# Varying an antibody Fv against a NIPSNAP domain protein

The target is a NIPSNAP domain-containing protein from the Terrabacteria group.

Target sequence: MYVIRRVYDVKPGSARKVASLMQQQGDAYTAAGQRSKVTIYFNGGTLPGDTNRVYMQWTDATIDSPYREGVPSVPEAAPFGAQMREHVISNRIEFFEMMIPEKMQAD

Starting Fv: VH: QVQLVQSGAEVKKPGASVKVSCKGSGYTFVDFYIHWVRQAPGQRLEWIGEIGTEIGQTYYNQKFKGRVTLTVDISASTAYMELSSLRSEDTAVYYCARSDDFFPPAPYFDVWGQGTLVTVSS VL: DVVMTQSPLSLPVTPGEPASISCRSSQSLPPFVGRSGLNWYLQKPGQSPQLLIYGASNRASGVPDRFSGSGSGTDFTLKISRVEAEDVGVYYCMQSLEKPYTFGQGTKVEIK

Modelled complex:
Amino acid sequence: MYVIRRVYDVKPGSARKVASLMQQQGDAYTAAGQRSKVTIYFNGGTLPGDTNRVYMQWTDATIDSPYREGVPSVPEAAPFGAQMREHVISNRIEFFEMMIPEKMQAD
Amino acid sequence: QVQLVQSGAEVKKPGASVKVSCKGSGYTFVDFYIHWVRQAPGQRLEWIGEIGTEIGQTYYNQKFKGRVTLTVDISASTAYMELSSLRSEDTAVYYCARSDDFFPPAPYFDVWGQGTLVTVSS
Amino acid sequence: DVVMTQSPLSLPVTPGEPASISCRSSQSLPPFVGRSGLNWYLQKPGQSPQLLIYGASNRASGVPDRFSGSGSGTDFTLKISRVEAEDVGVYYCMQSLEKPYTFGQGTKVEIK
């Protein structure tokens, strides 16, 4: 089981707006069956940590592209991506293994 | 049908600029990076740079930095490469190619444009 | 820059023969998510390149199973189990681990 996370660096003052658009984008992806339920979270500068960042996170049993053959296209998501674009400085994607009982190690 | 269709051949003089277009169709344009690769006569393929189509972030091969500009027009599903201060050694076929946005650190180019011959001669 | 070296540079073959092309990188290409940043392309005469193999060993969609890729670290191989007439062209390896992405010199496969 993997955790997949897109990380967006955003212009100061725009984190909540980007997060709101990204929630709608993520919901459209999930509704179309393109990916599992997304979780959106952000730090707009009011909390300790890396500020002006917005995150989209989901889980998958495999690391396969959501854009591969056999996965539905999601044109309903495009307007949200278009609206966020002017507020985004950069993005990246990160991959994690989820801790599960089979991965437990003894000392 | 997934396609990348490039603009036609160009003949330029040294010192001029050229702008090559690459129009994507049959897929969601913003889900893929566009890369530019050139091939001079009898030479190997040479990577010029890439552009993320969703946000427009670019990375250029340092050999071309300062002379190349990559842009996108999302509404037209079209990427552009502009190469300035042309020299005779820039004579080559220029290709666009796409890679999946999901694997940016280790891309592979699954669809290529047909190529655009740019000839630089006096 | 990572230097990619192909061998042989010219490979004449008889139809039905196997063919093998070597690609060596100047530095290791360790797997990313189980995929090496090593890809193979075929450029048929008068055409743009086409993807054959990605991640060292994965066949691209529509590529016949007579093509296979293998290798790890610095040494990679493309094999064609039985060469057919439509397989003529120039084969390129490419590394995509580090920018700038770089290609080998090419291996020209010809009949005879």

The site combines target strand residues, including Ile4, Arg6, Trp58, Ile93 and Phe95, with a loop spanning Ile63 to Tyr67 and a patch around Arg85 and Val88. Binder residues are marked HC (heavy chain) or LC (light chain), and numbering is sequential along each chain. All structures and binding effects here are computed, not measured. Each step mutates the reference, the best design so far.

## Step 1: HC Ile55Arg

HC Ile55Arg is predicted to reduce affinity sharply relative to the starting design. The isoleucine, in CDR-H2, rests against target Val88, whereas the arginine variant cannot be placed reliably. A long, charged side chain probably suits this nonpolar neighbour poorly.

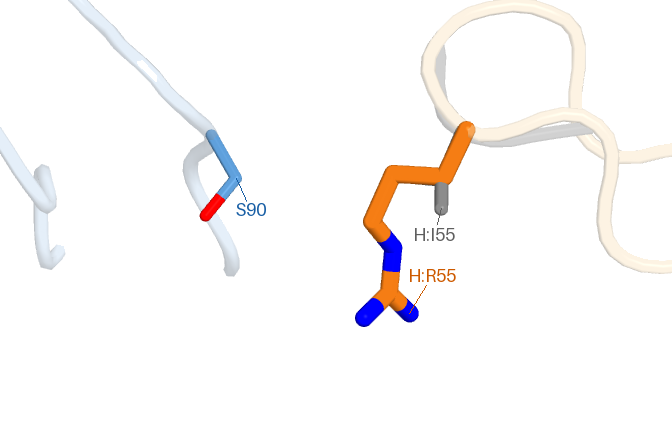
HC Ile55Arg near target Ser90, with the old binder overlaid on the new pose, the old side chain gray, the new one orange and the target blue. The close-ups each come from a single predicted structure, whose polar contacts are dashed; the text follows the consensus of the predictions, so the two can differ.

## Step 2: HC Ile55His and Phe102Tyr

On this prediction, HC Ile55His with HC Phe102Tyr would make binding weaker. HC Phe102, in CDR-H3, nestles among target Ile4, Trp58, Ile93, Phe95 and the Ile63 to Tyr67 loop. Both mutations add polarity at largely hydrophobic contacts, a plausible cost, but the new pose is uncertain and their effects cannot be separated.

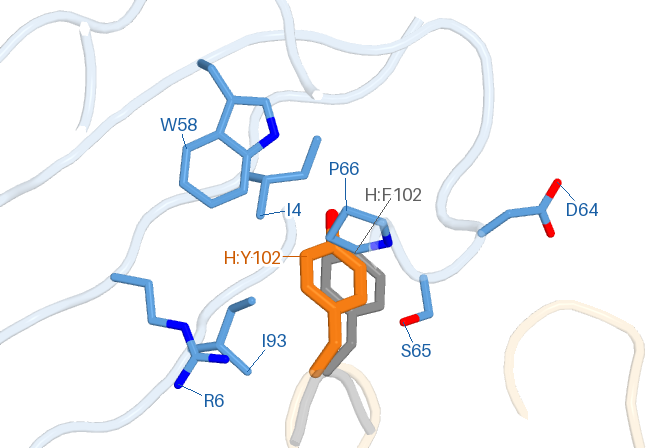
HC Phe102Tyr with target Ile4, Arg6, Trp58, Pro66 and Ile93.

## Step 3: HC Phe32Val and Ile55Asp

Modelled binding strength with HC Phe32Val and HC Ile55Asp is far lower than for the reference. The first shrinks a CDR-H1 side chain lying against target Tyr67, and the second puts a charge where isoleucine meets target Val88. Either could hurt, and no dependable structure emerges to distinguish them.

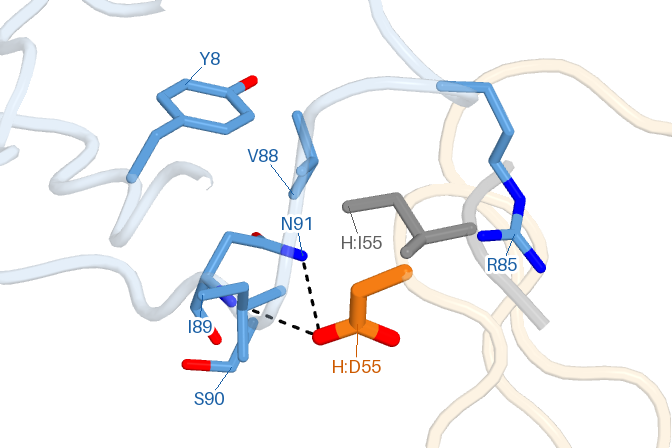
HC Ile55Asp with target Tyr8, Arg85 and Val88 to Asn91.

## Step 4: HC Ile55Val

HC Ile55Val leaves predicted affinity about the same. Valine keeps the contact with target Val88, suggesting that a slightly smaller hydrophobic group serves equally well. The reference retains isoleucine.

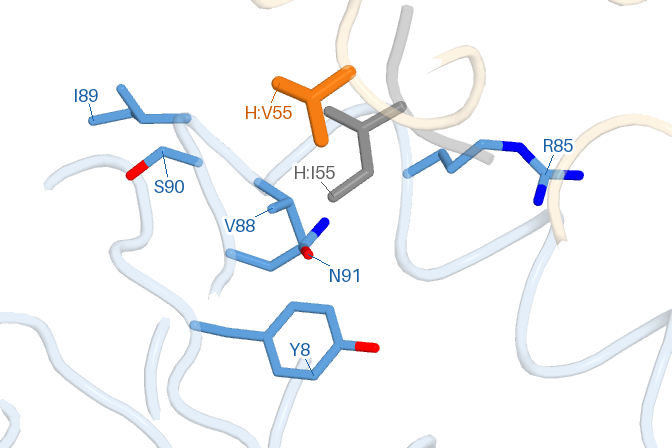
HC Ile55Val with target Tyr8, Arg85 and Val88 to Asn91.

## Step 5: HC Phe102Gln

With HC Phe102Gln, the modelled association deteriorates greatly, and the pose becomes uncertain. This mutation isolates position 102: flexible, polar glutamine probably cannot replace an aromatic ring among target Ile4, Trp58, Ile93 and Phe95.

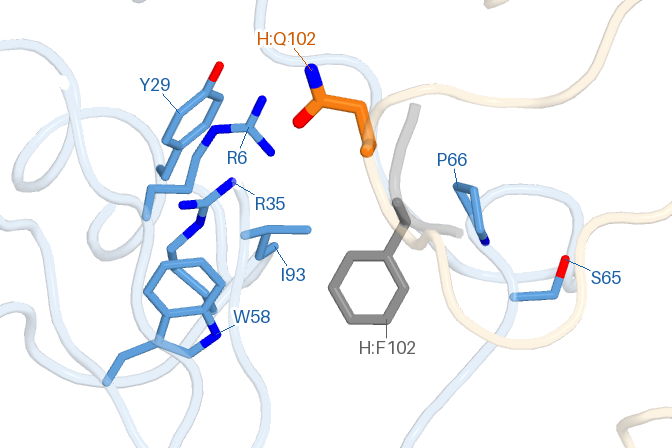
HC Phe102Gln with target Arg6, Tyr29, Trp58, Pro66 and Ile93.

## Step 6: HC Asp31His

The sequence containing HC Asp31His is predicted to bind more tightly and becomes the reference. Both side chains touch target Tyr67 from CDR-H1, so the contacts alone do not explain the gain. Histidine's ring may sit against tyrosine more comfortably than a carboxylate does.

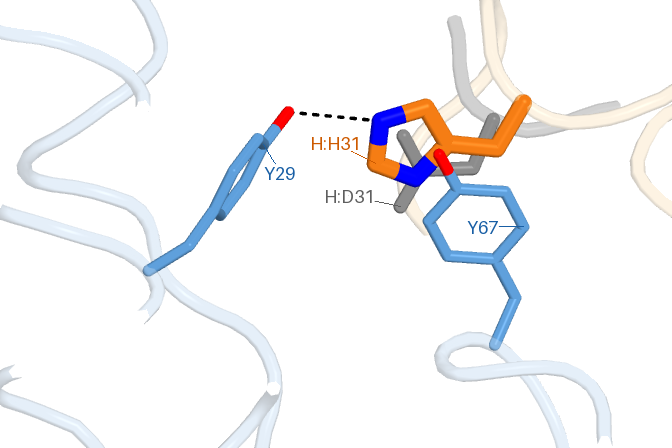
HC Asp31His with target Tyr29 and Tyr67.

## Step 7: HC Glu54Arg and Phe102Ser

HC Glu54Arg with HC Phe102Ser is predicted to reduce affinity greatly against the new reference. There, HC Glu54 in CDR-H2 hydrogen-bonds to target Asn91. Arginine reverses its charge, while serine removes the ring from the hydrophobic pocket. Step 5 suggests that losing the ring could suffice, but this variant has no trustworthy pose and neither mutation is isolated.

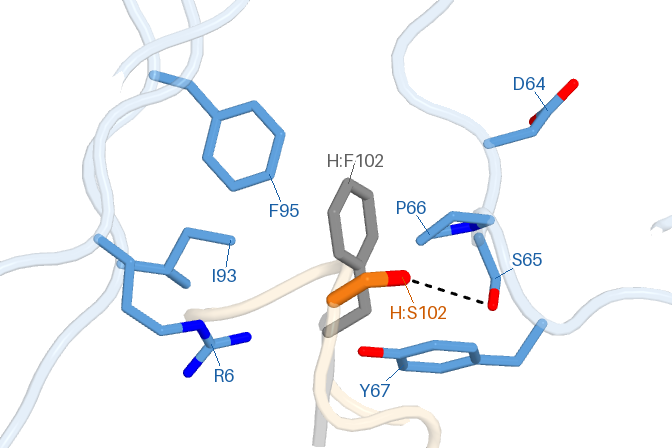
HC Phe102Ser with target Arg6, Asp64 to Tyr67, Ile93 and Phe95.

## Step 8: HC Asp101Glu and Pro105Phe

On this prediction, HC Asp101Glu with HC Pro105Phe would make binding stronger, and both CDR-H3 mutations join the reference. The longer glutamate keeps the salt bridge to target Arg6 and also reaches target Tyr67, touching it and forming a hydrogen bond. HC Phe105 meets target Phe95, where proline had no consistent partner. HC Ile55 additionally contacts target Ser90. Either mutation, or both, could supply the gain.

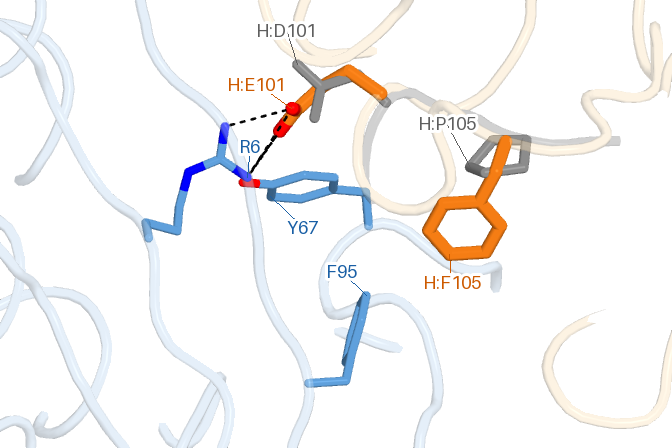
HC Asp101Glu and Pro105Phe with target Arg6, Tyr67 and Phe95.

## Step 9: HC Phe32Leu

Computed binding strength for HC Phe32Leu is lower than for the reference. Leucine does not maintain the contact with target Tyr67, suggesting that the ring's reach or flat face matters. HC Glu101 also loses its hydrogen bond to that tyrosine. New hydrogen bonds from HC His31 to target Tyr67 and HC Glu54 to target Tyr8 apparently fail to compensate.

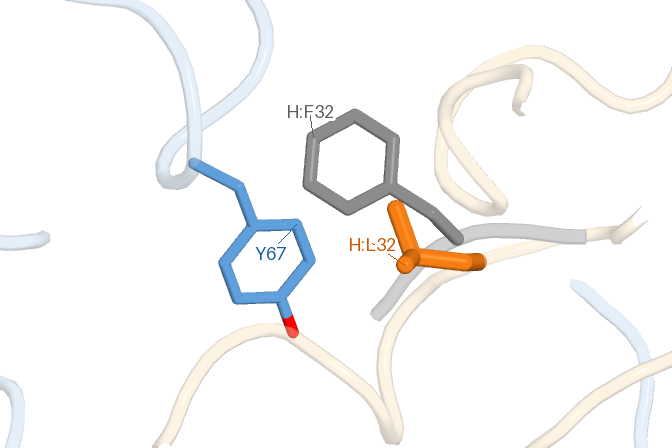
HC Phe32Leu with target Tyr67.

## Step 10: HC His31Met

HC His31Met worsens predicted affinity. Methionine still touches target Tyr67, so no lost contact accounts for the result. Histidine outranks both aspartate and methionine, which fits a preference for a ring here more than simple removal of charge.

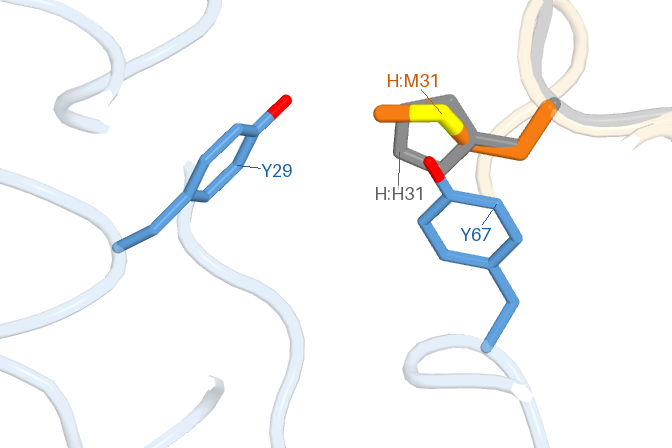
HC His31Met with target Tyr29 and Tyr67.

## Step 11: HC Glu101Tyr and Phe102Trp

With HC Glu101Tyr and HC Phe102Trp, the modelled association deteriorates. HC Tyr101 touches target Ile93 but gives up the Arg6 salt bridge and the Tyr67 interactions. HC Trp102 retains most pocket contacts and hydrogen-bonds to the backbone of target Ile63, while HC Phe103 loses touch with that residue. HC Glu54 and HC Gln57 gain hydrogen bonds to target Asn91. The missing salt bridge or the bulkier ring may outweigh these additions.

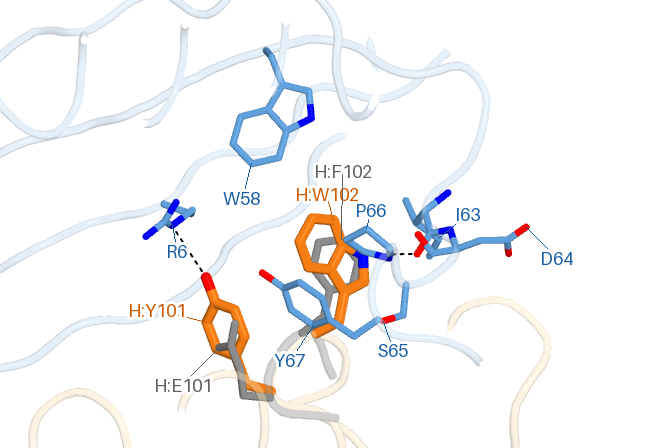
HC Glu101Tyr and Phe102Trp with target Arg6, Trp58 and Ile63 to Tyr67.

## Step 12: LC Ser61Phe

The sequence containing LC Ser61Phe is expected to bind about as tightly as the reference, which keeps serine. This CDR-L2 position exchanges a hydrogen bond to target Glu69 for a packing contact with the same residue, apparently an even trade.

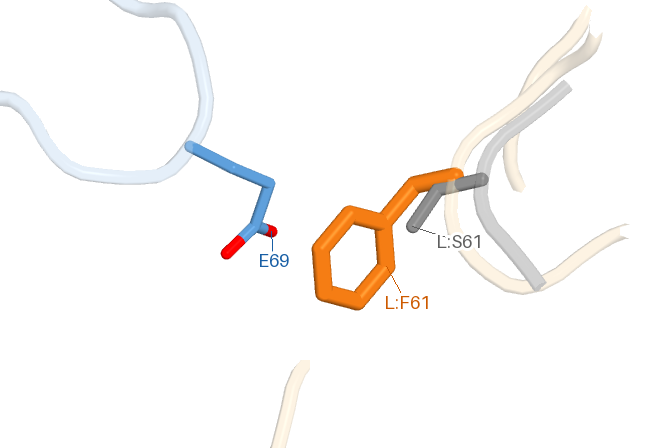
LC Ser61Phe with target Glu69.

## Step 13: HC Ile55Phe and Glu101Asp

HC Ile55Phe with HC Glu101Asp is predicted to enhance affinity, and both are carried forward. Where isoleucine touches target Val88 and Ser90, phenylalanine spans target Tyr8, Arg85, Val88 and Asn91. HC Asp101 keeps the salt bridge to target Arg6 but no longer reaches Tyr67. Broader packing by the ring is a plausible source of the gain, although the pairing leaves that unproven.

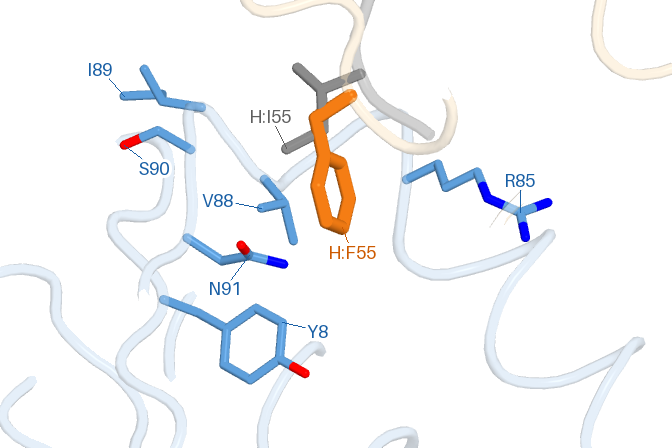
HC Ile55Phe with target Tyr8, Arg85 and Val88 to Asn91.

## Step 14: HC Glu54Trp

On this prediction, HC Glu54Trp would make binding much weaker. In the current reference, the glutamate forms a salt bridge with target Arg85. Tryptophan replaces it with packing against target Tyr8, Met84, Arg85 and Val88. HC Val30 and HC Phe55 both lose target Arg85, and the latter also loses Tyr8. Although HC Phe55 gains target Ile89 and HC Phe103 gains target Phe95, the lost charge pair and disturbed neighbours probably cost more.

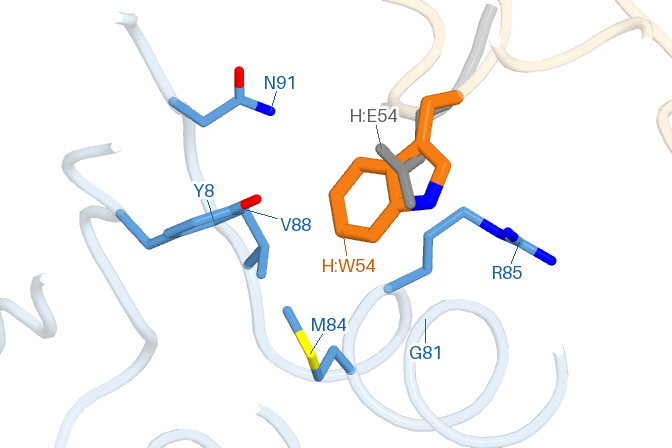
HC Glu54Trp with target Tyr8, Met84, Arg85 and Val88.

## The design with HC Asp31His, Ile55Phe and Pro105Phe

The best design is the reference from step 13, predicted to bind far more strongly than the start. It carries these three mutations, with HC position 101 back at aspartate.

Final Fv: VH: QVQLVQSGAEVKKPGASVKVSCKGSGYTFVHFYIHWVRQAPGQRLEWIGEIGTEFGQTYYNQKFKGRVTLTVDISASTAYMELSSLRSEDTAVYYCARSDDFFPFAPYFDVWGQGTLVTVSS VL: DVVMTQSPLSLPVTPGEPASISCRSSQSLPPFVGRSGLNWYLQKPGQSPQLLIYGASNRASGVPDRFSGSGSGTDFTLKISRVEAEDVGVYYCMQSLEKPYTFGQGTKVEIK

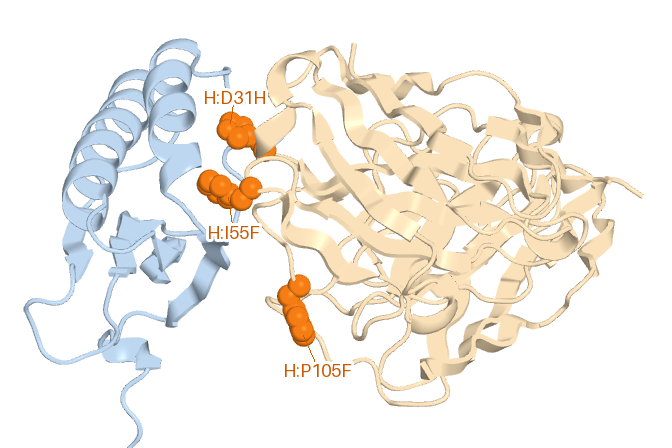
The whole final complex, with the target pale blue, the binder pale orange and the side chains that differ from the start as orange spheres.

## What this target wants

The predictions favor an interface built around CDR-H3. Phenylalanine at HC 102 occupies the hydrophobic pocket, supported by HC Phe103 against target Ile63 and HC Pro104 against target Ile93. Either acidic residue at HC 101 pairs with target Arg6. The case for HC Phe105 is less certain, since it is never tested alone and makes no steady contact in the final model.

Beside target Tyr67, the predictions favor rings: histidine at HC 31 and phenylalanine at HC 32. Around target Arg85 and Val88, they favor glutamate at HC 54 and a hydrophobic residue at HC 55, phenylalanine in the best design. LC 61 tolerates serine or phenylalanine.

They argue against charge at HC 55, small or polar replacements at HC 102, aliphatic residues at HC 32, and trading either salt bridge for aromatic bulk, even when that bulk adds contacts.